Q: The target is the YbjN domain-containing protein from Acidimicrobiales, and the binder is a nanobody. Each chain is numbered sequentially from its first residue.

Target sequence: MDGRPASPDELDAIAARIEGWLADLAAGNPLIEAVDRDETGVRRWFVRMAGEERSHSTVWLHLRQRTLHHECHVLPAPVDDPGDVYEYLLRRNHDLRGLAFCIGEEDAIYLAGEVPAGDLERDDLDTILGLHHEAVERYFRPLLRLGFSSLLS
Starting nanobody: QVQLVESGGGSVQAGGSLRLSCAASGYISSSYVVGWFRQAPGKEREGVAALFVKYGVTYYADSVKGRFTVSLDNAKNTVYLQMNSLKPEDTALYYCAAIPQSELKKAGGGDWTYWGQGTQVTVSA

The two are predicted to dock like this:
């Protein structure tokens, strides 16, 4: 398994387990507000989570050939001193486990990571969701101040 | 073309509440950022809150965090500013403003694309 792409039947089996685990997590975790499936046939799920510093955030889960990709949009491209913001993010990446800040579509700030799909378990999903939630709660307000405070000047 | 009209201002005792409305006569699309500003007599205009419509996220000035809340009603094309626990220092002319997210760097210099004419809020001690 570990060096080869999953077959279509293997991916369907993994996807079925992910769906069951997300339903179970949503039932047991009050921070999970909604779980939606991509309607286009892509093996992708959207997990919306409640928070205090950011009221809502959505973790995208995308099952690929060998990995589960996970990401969360954090903020758009910084308005103030983008170089200082990106340096801050790089230094925070040293403290993160299992995910990292990155620049994504439209130069927006994302949190992202990947885990192997073949050995995926329910507790891995719970951990992934918790890592995104914790990072957003911890860094969202400092990032707003660092990169967007001039909007309120 | 977007035109913004504020309403809901008035006089209230300290500790009271008011809800301001910012009605838009054009689309406030998901690609806009909507700001609330205020200006007290003899002072410079200051930002109160900025709503990133695409993400449903609002950044608040520290002086109002926890007391003011921004919301959007897409059906009415209206942004609200709910102001609770009002203080005399909140007395000001309140404006809403809007800018496309693609032009957001101009907003850092105060150059928002659309502005309302303002609604007065007066908070008595």
């Amino acid at each position: 398994m570990d060096g080869r792409p999953a077959s279509p039947d293997e991916l369907d089996a993994i996807a079925a387990r992910i769906e069951g685990w997300l339903a179970d997590l949503a039932a047991g975790n009050p921070l999970i507000e909604a779980v939606d499936r991509d309607e286009t046939g892509v093996r992708r799920w959207f997990v919306r989570m409640a928070g205090e510093e950011r009221s809502h955030s959505t973790v995208w889960l995308h099952l690929r050939q060998r990995t589960l990709h996970h990401e969360c949009h954090v903020l758009p491209a910084p308005v103030d001193d983008p170089g200082d913001v990106y340096e801050y993010l790089l230094r925070r990446n040293h403290d993160l486990r299992g995910l990292a800040f990155c620049i994504g579509e439209e130069d927006a700030i994302y949190l992202a990571g990947e885990v192997p799909a073949g050995d995926l378990e329910r507790d891995d999903l719970d951990t992934i969701l918790g890592l995104h939630h914790e990072a957003v709660e911890r860094y969202f307000r400092p990032l707003l101040r660092l990169g967007f405070s001039s909007l309120l000047s | 073309q977007v035109q913004l009209v504020e309403s809901g201002g008035g006089s209230v005792q300290a500790g009271g509440s008011l809800r301001l409305s910012c009605a838009a006569s054009g689309y406030i699309s998901s690609s806009y950022v909507v700001g609330w500003f205020r200006q007290a007599p003899g002072k410079e205009r200051e930002g109160v809150a900025a709503l990133f419509v695409k993400y449903g996220v609002t950044y608040y000035a520290d002086s109002v965090k926890g007391r003011f809340t921004v919301s959007l009603d897409n059906a009415k094309n209206t942004v609200y500013l709910q102001m609770n626990s009002l203080k005399p220092e909140d007395t000001a002319l309140y404006y809403c403003a809007a800018i496309p997210q693609s032009e957001l760097k101009k907003a850092g210099g105060g150059d928002w694309t659309y502005w309302g004419q303002g609604t007065q809020v007066t908070v008595s001690a």

The structures and the binding effects discussed here are all computed estimates, and only experiments could confirm them. The first candidate is Q101R + G108S, both in CDR3. In the starting design, Gln101 rests against the target's Pro76, while Gly108 only grazes Val79, Ser150 and Leu151. True or false: compared with the running best, these swaps change binding to the target very little.

A: True, as predicted; the starting design remains the running best. Arg101 forms a salt bridge with the target's Glu106 but gives up the contact with Pro76, and Ser108 stays at the margin, near Val79, Asp80 and Ser150. The binder's Tyr55 also trades its hydrogen bond to His73 for one to Glu106. Perhaps the new charge pair is offset by the lost packing.

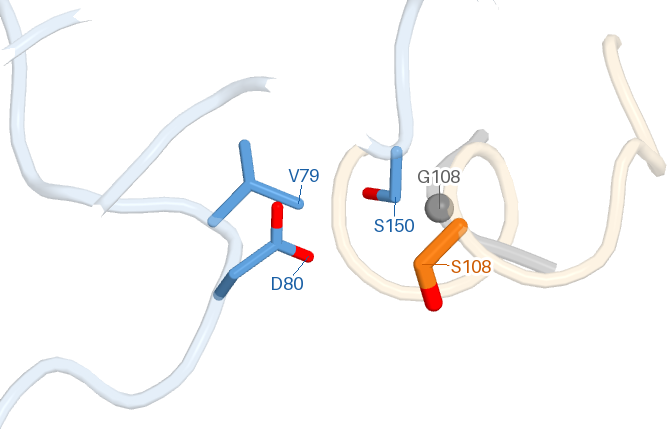
Close-up of G108S, with the old side chain in gray, the new one in orange and the target's Val79, Asp80 and Ser150 in blue. These views use one predicted model apiece and draw its polar contacts as dashes; a bond that most other predictions lack is treated as absent in the text.

Q: Next is Y55F in CDR2. Tyr55 lies against the target's His73 and Pro76 and hydrogen-bonds to His73. Would removing its hydroxyl strengthen how the binder grips the target?

A: No, predicted binding stays roughly where it was, and Y55F is not carried forward. Phe55 keeps its place against His73 and Pro76 without the hydrogen bond. The likely inference is that the aromatic ring matters more here than the hydroxyl.

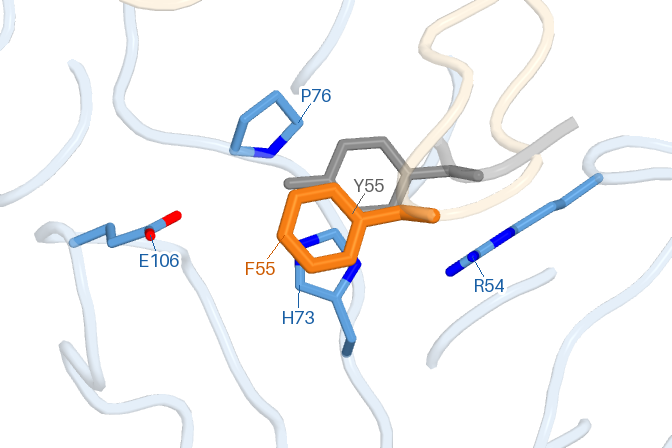
Close-up of Y55F beside the target's Arg54, His73, Pro76 and Glu106.

Q: Now L104A in CDR3. Leu104 sits against two greasy target residues, Val79 and Leu151. What happens to binding in this variant?

A: It likely goes up, and L104A joins the running best. Ala104 still meets Val79 but no longer reaches Leu151. Elsewhere, the binder's Val57 now contacts Pro76, Tyr59 contacts Phe148, and Tyr55 hydrogen-bonds to Glu106 instead of His73. A smaller side chain may let its neighbours settle better against the target, though that is an inference.

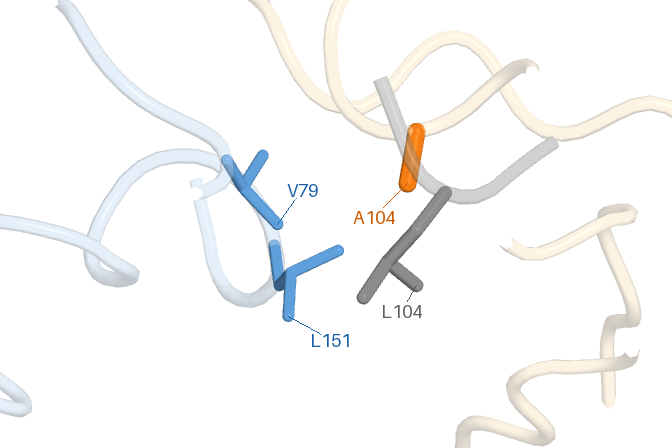
Close-up of L104A beside the target's Val79 and Leu151.

Q: I'm planning to introduce G56D + K105L into that design. Gly56, in CDR2, has no lasting contact with the target, and Lys105, in CDR3, just grazes Val79. What happens to binding?

A: Binding is predicted to decrease, so both swaps are dropped. Leu105 actually packs more firmly against Val79, Asp56 skims the target's His56, and the binder's Trp112 gains a hydrogen bond to the backbone of Leu151. These contacts don't explain the decline, and the pair can't be separated.

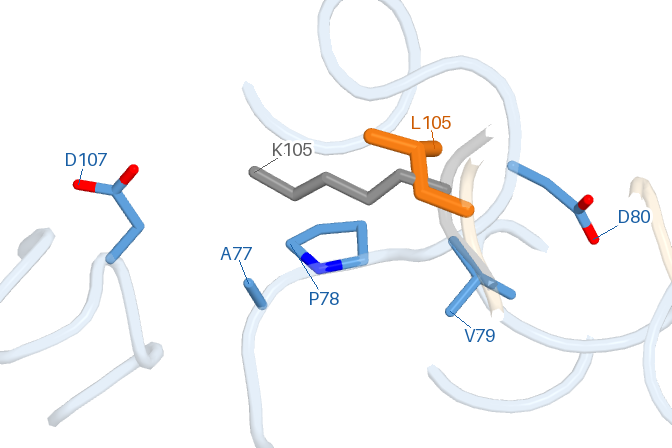
Close-up of K105L beside the target's Ala77, Pro78, Val79, Asp80 and Asp107.

Q: The next candidate is Y59R + G109A. Tyr59, in CDR2, nestles among the target's Leu144, Phe148, Ser149 and Leu152, on its helices. Gly109, in CDR3, lies at the edge of Ser153. How would the swaps change the interaction with the target?

A: They would weaken it, by prediction, and the running best is unchanged. Arg59 keeps Leu144, Phe148 and Leu152, loses Ser149, and hydrogen-bonds to the backbone of Phe148. Ala109 has only glancing contact with Ser150, Leu151 and Ser153. A charged side chain probably suits this mostly greasy patch less well than an aromatic ring, although G109A may also contribute.

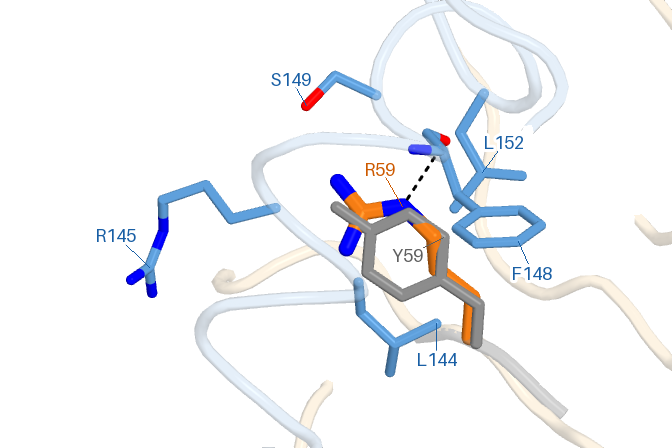
Close-up of Y59R beside the target's Leu144, Arg145, Phe148, Ser149 and Leu152.

Q: Consider K54Y + Y55M, neighbours in CDR2. Lys54 makes a salt bridge with the target's Glu106; Tyr55 hydrogen-bonds to the same glutamate and covers His73 and Pro76. If both swaps went in, would the complex be more or less stable?

A: Less stable, according to the prediction, and neither swap is kept. Tyr54 moves against His73, while Met55 spreads over His73, Val74, Leu75 and Pro76. Contacts from the binder's Val57 to Pro76 and from Lys65 to Arg141 disappear. The likely cost is that Glu106 loses both of its polar partners, which the extra greasy contact doesn't repay.

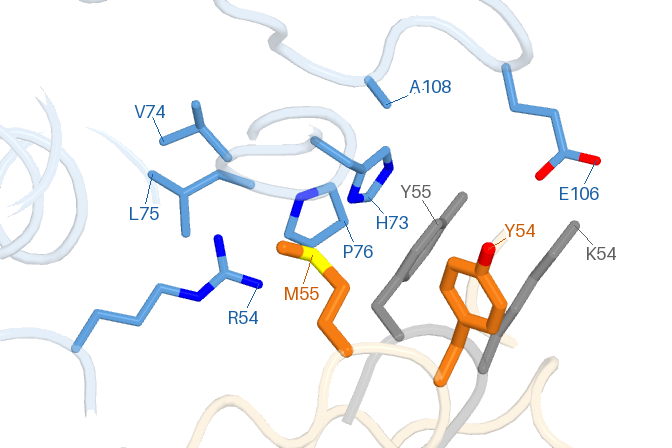
Close-up of K54Y and Y55M beside the target's Arg54, His73, Val74, Leu75, Pro76, Glu106 and Ala108.

Q: Next comes V57I + Q101Y. In CDR2, Val57 contacts the target's Pro76 and Phe140; in CDR3, Gln101 now only brushes Pro76. True or false: compared with the running best, these swaps change binding very little.

A: False; binding is predicted to improve, and both swaps are carried forward. Ile57 reaches Arg54, Leu75 and Phe140. Tyr101 covers Pro76 and Val79 and hydrogen-bonds to the backbone of Ala77, while Trp112 hydrogen-bonds to the backbone of Leu151. Larger side chains plausibly fill more of the surface at both positions, but this candidate can't say which swap matters more.

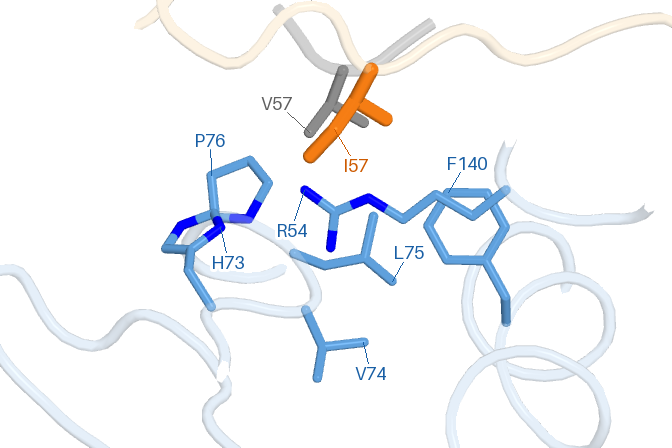
Close-up of V57I beside the target's Arg54, His73, Val74, Leu75, Pro76 and Phe140.

Q: Two CDR2 aromatics change together in F52P + Y55S. Phe52 touches the target's Pro76, Phe148 and Leu151, and Tyr55 covers His73 and Pro76. Would this pair strengthen the grip?

A: No, it is predicted to weaken the grip severely, and the running best stands. The modelled placement of the binder is too uncertain for any new contacts to be read from it. Losing two broad aromatic side chains at once is a plausible cause, but the two losses can't be told apart.

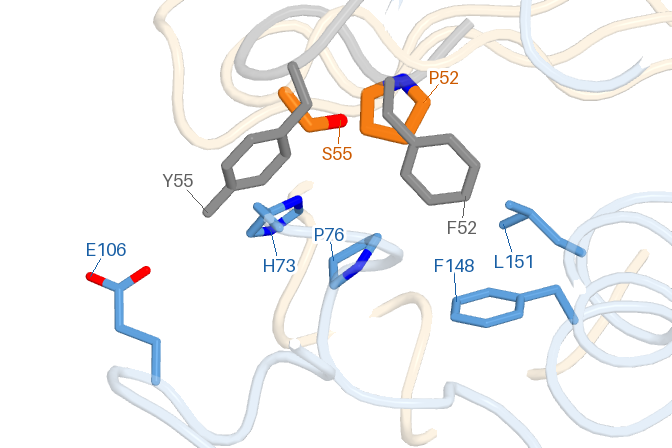
Close-up of F52P and Y55S beside the target's His73, Pro76, Glu106, Phe148 and Leu151.

Q: What happens to binding in the K54V + I57V variant? Both positions are in CDR2: Lys54 pairs with the target's Glu106, and Ile57 packs against Arg54, Leu75 and Phe140.

A: It likely goes down, and by a large margin; both swaps are rejected. Val54 has no lasting contact with the target, and Val57 keeps only Phe140. The lost charge pair is a likely contributor, alongside the smaller side chain at 57, though their shares are unknown.

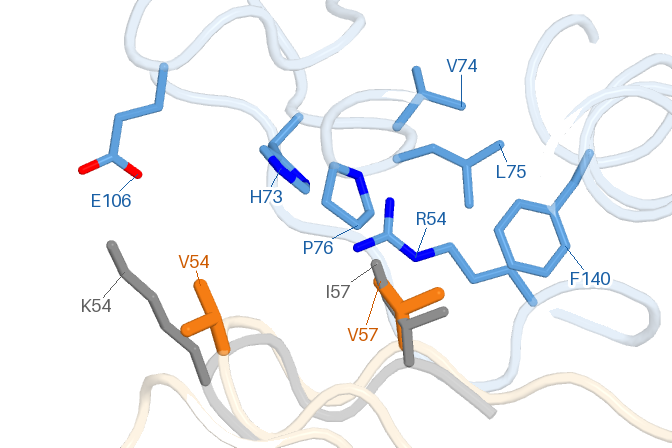
Close-up of K54V and I57V beside the target's Arg54, His73, Val74, Leu75, Pro76, Glu106 and Phe140.

Q: I'm planning to introduce Y101Q + A107K, both in CDR3. Tyr101 packs against the target's Pro76 and Val79 and hydrogen-bonds to the backbone of Ala77. Ala107 has no lasting contact. What happens to binding?

A: Binding is predicted to stay put, so the running best keeps Tyr101 and Ala107. Gln101 merely skims Pro76, and Lys107 still finds no steady partner. Either the tyrosine's contacts add little, or the lysine makes up for their loss; the contacts don't settle it.

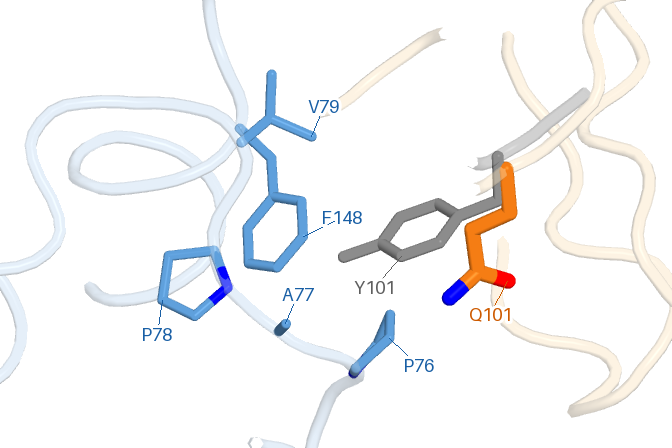
Close-up of Y101Q beside the target's Pro76, Ala77, Pro78, Val79 and Phe148.

Q: Here is a single swap, F52G. Phe52 lies against the target's Pro76, Phe148 and Leu151. How would this change the interaction?

A: It would weaken it, by prediction, and Phe52 stays. Gly52 has no lasting contact with the target. The binder's Tyr59 picks up Leu151 but loses Ser149 and Leu152. With no other swap involved, the decline suggests that position 52 needs a greasy side chain rather than none.

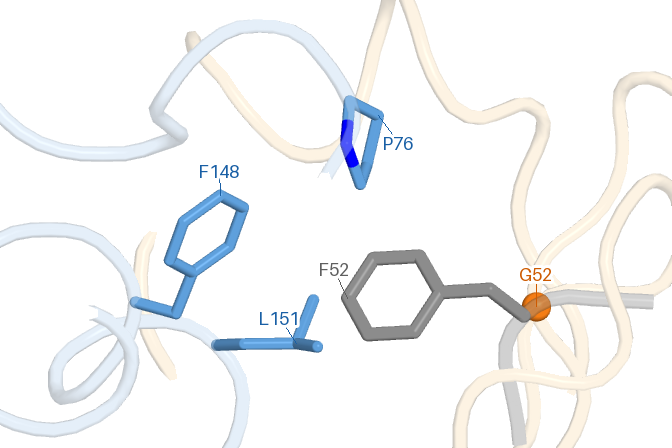
Close-up of F52G beside the target's Pro76, Phe148 and Leu151.

Q: The same position returns in F52L + Y55W. Phe52 still meets Pro76, Phe148 and Leu151 of the target, and Tyr55 still covers His73 and Pro76. Would the complex be more or less stable?

A: More stable, according to the prediction, and both swaps join the running best. Leu52 keeps Phe148 alone, while Trp55 holds on to His73 and Pro76. The contact list gets no longer, so the reason is tentative: tryptophan's larger aromatic surface may make more of the same two neighbours.

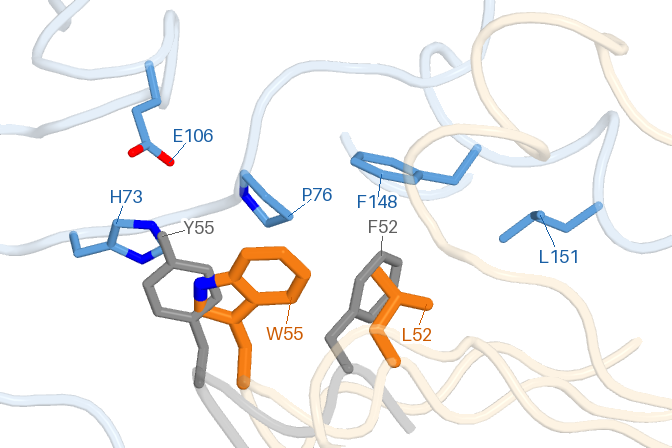
Close-up of F52L and Y55W beside the target's His73, Pro76, Glu106, Phe148 and Leu151.

Q: Take Y59A + G109Y. Tyr59 packs against the target's Leu144, Arg145, Ser149 and Leu152, and Gly109 skims Ser150 and Leu151. True or false: binding changes very little.

A: False; binding is predicted to deteriorate sharply, and both swaps are discarded. Ala59 only grazes Leu152, and Tyr109 finds just marginal contact with Ser150 and Ser153. Hydrogen bonds from Gly108's backbone to Ser150 and from Trp112 to the backbone of Leu151 also vanish. Alanine is probably too small to replace the tyrosine, though G109Y may add to the damage.

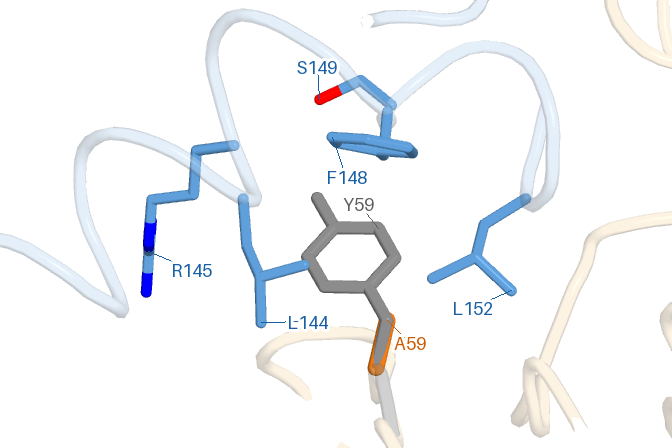
Close-up of Y59A beside the target's Leu144, Arg145, Phe148, Ser149 and Leu152.

Q: Would T58V + A107R strengthen how the binder grips the target? Thr58, in CDR2, only skims Leu144, and Ala107, in CDR3, has no steady contact.

A: Yes, it is predicted to strengthen binding, and both swaps are carried forward. Val58 still only skims Leu144, and Arg107 still touches nothing steadily. The changes are elsewhere: Ala50 meets Leu151, Tyr60's backbone hydrogen-bonds to Arg141, and Asp62 forms a salt bridge with Arg141, while the hydrogen bonds from Gly108 and Trp112 are lost. The swapped residues' own contacts don't explain the gain.

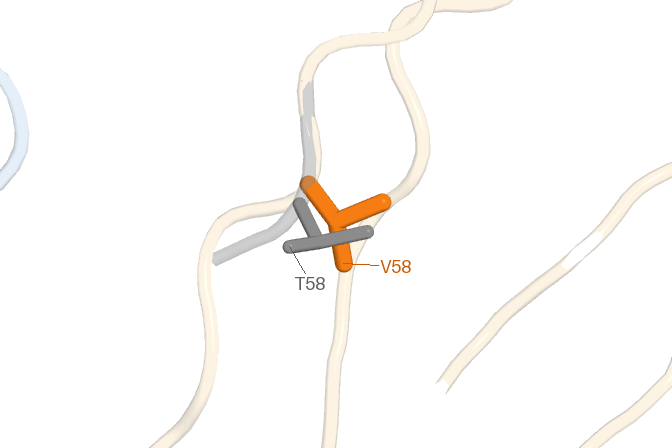
Close-up of T58V, with no target residue near enough to be drawn.

Q: The last candidate is L52Y + W55F. Leu52 now touches the target's Pro76 and Phe148, and Trp55 covers His73 and Pro76. What happens to binding?

A: It likely goes down, so Leu52 and Trp55 stay. Tyr52 keeps Pro76 but loses Phe148, Phe55 keeps His73 but loses Pro76, and the binder's Lys105 no longer packs against Val79. The loss of greasy contact at both positions is a reasonable explanation, with the shares unresolved.

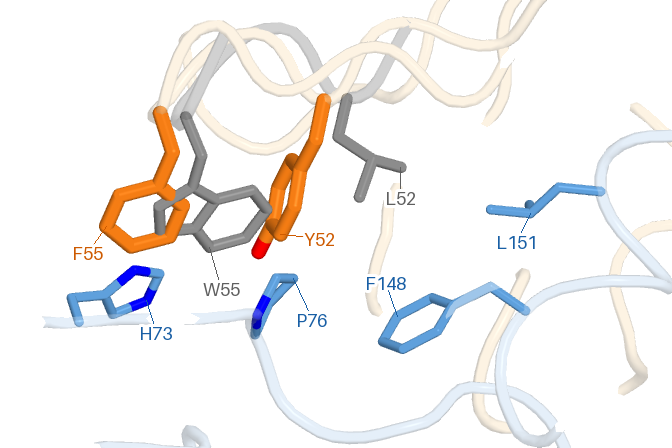
Close-up of L52Y and W55F beside the target's His73, Pro76, Phe148 and Leu151.

Q: Which design stands at the end, and how does it compare with the start?

A: The overall best carries F52L + Y55W + V57I + T58V + Q101Y + L104A + A107R, and its predicted binding is far better than that of the starting design.

Final nanobody: QVQLVESGGGSVQAGGSLRLSCAASGYISSSYVVGWFRQAPGKEREGVAALLVKWGIVYYADSVKGRFTVSLDNAKNTVYLQMNSLKPEDTALYYCAAIPYSEAKKRGGGDWTYWGQGTQVTVSA

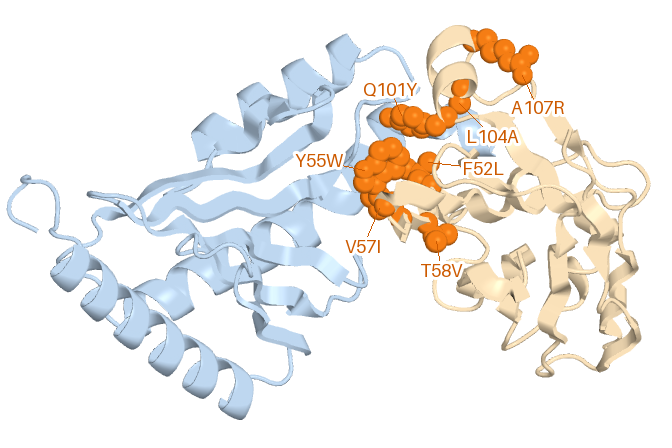
The whole final complex, with the target in pale blue, the binder in pale orange and the side chains that differ from the start as orange spheres.

Q: What does this target want from a binder?

A: The predictions favor a CDR2 that combines greasy and aromatic side chains with one well-placed positive charge. Position 55 wants a broad aromatic ring over the target's His73 and Pro76: phenylalanine matches tyrosine, and tryptophan appears in the best design. Position 52 wants a greasy side chain near Phe148. Glycine there is predicted to hurt on its own, while leucine is accepted alongside Trp55.

Position 59 favors tyrosine against the helix residues Leu144, Phe148, Ser149 and Leu152; arginine and alanine both accompany losses, each with a change at Gly109. At 57, isoleucine looks suitable against Arg54, Leu75 and Phe140, but it was never tested alone. Lys54 is best kept to pair with Glu106, since both candidates that remove it fare worse, again with a second swap present.

In CDR3, alanine at 104 is preferred to leucine, a reminder that more side chain is not always better. Tyr101 makes attractive contacts, yet its value remains uncertain. The framework's Asp62 offers a negative charge to the target's Arg141 and Arg145, and seems worth preserving, though it was never varied.

What to avoid is stripping CDR2 of its aromatic and greasy side chains, or giving up the charge that faces Glu106. A longer contact list is no guarantee either: K105L gains packing in a candidate that is predicted to bind less well.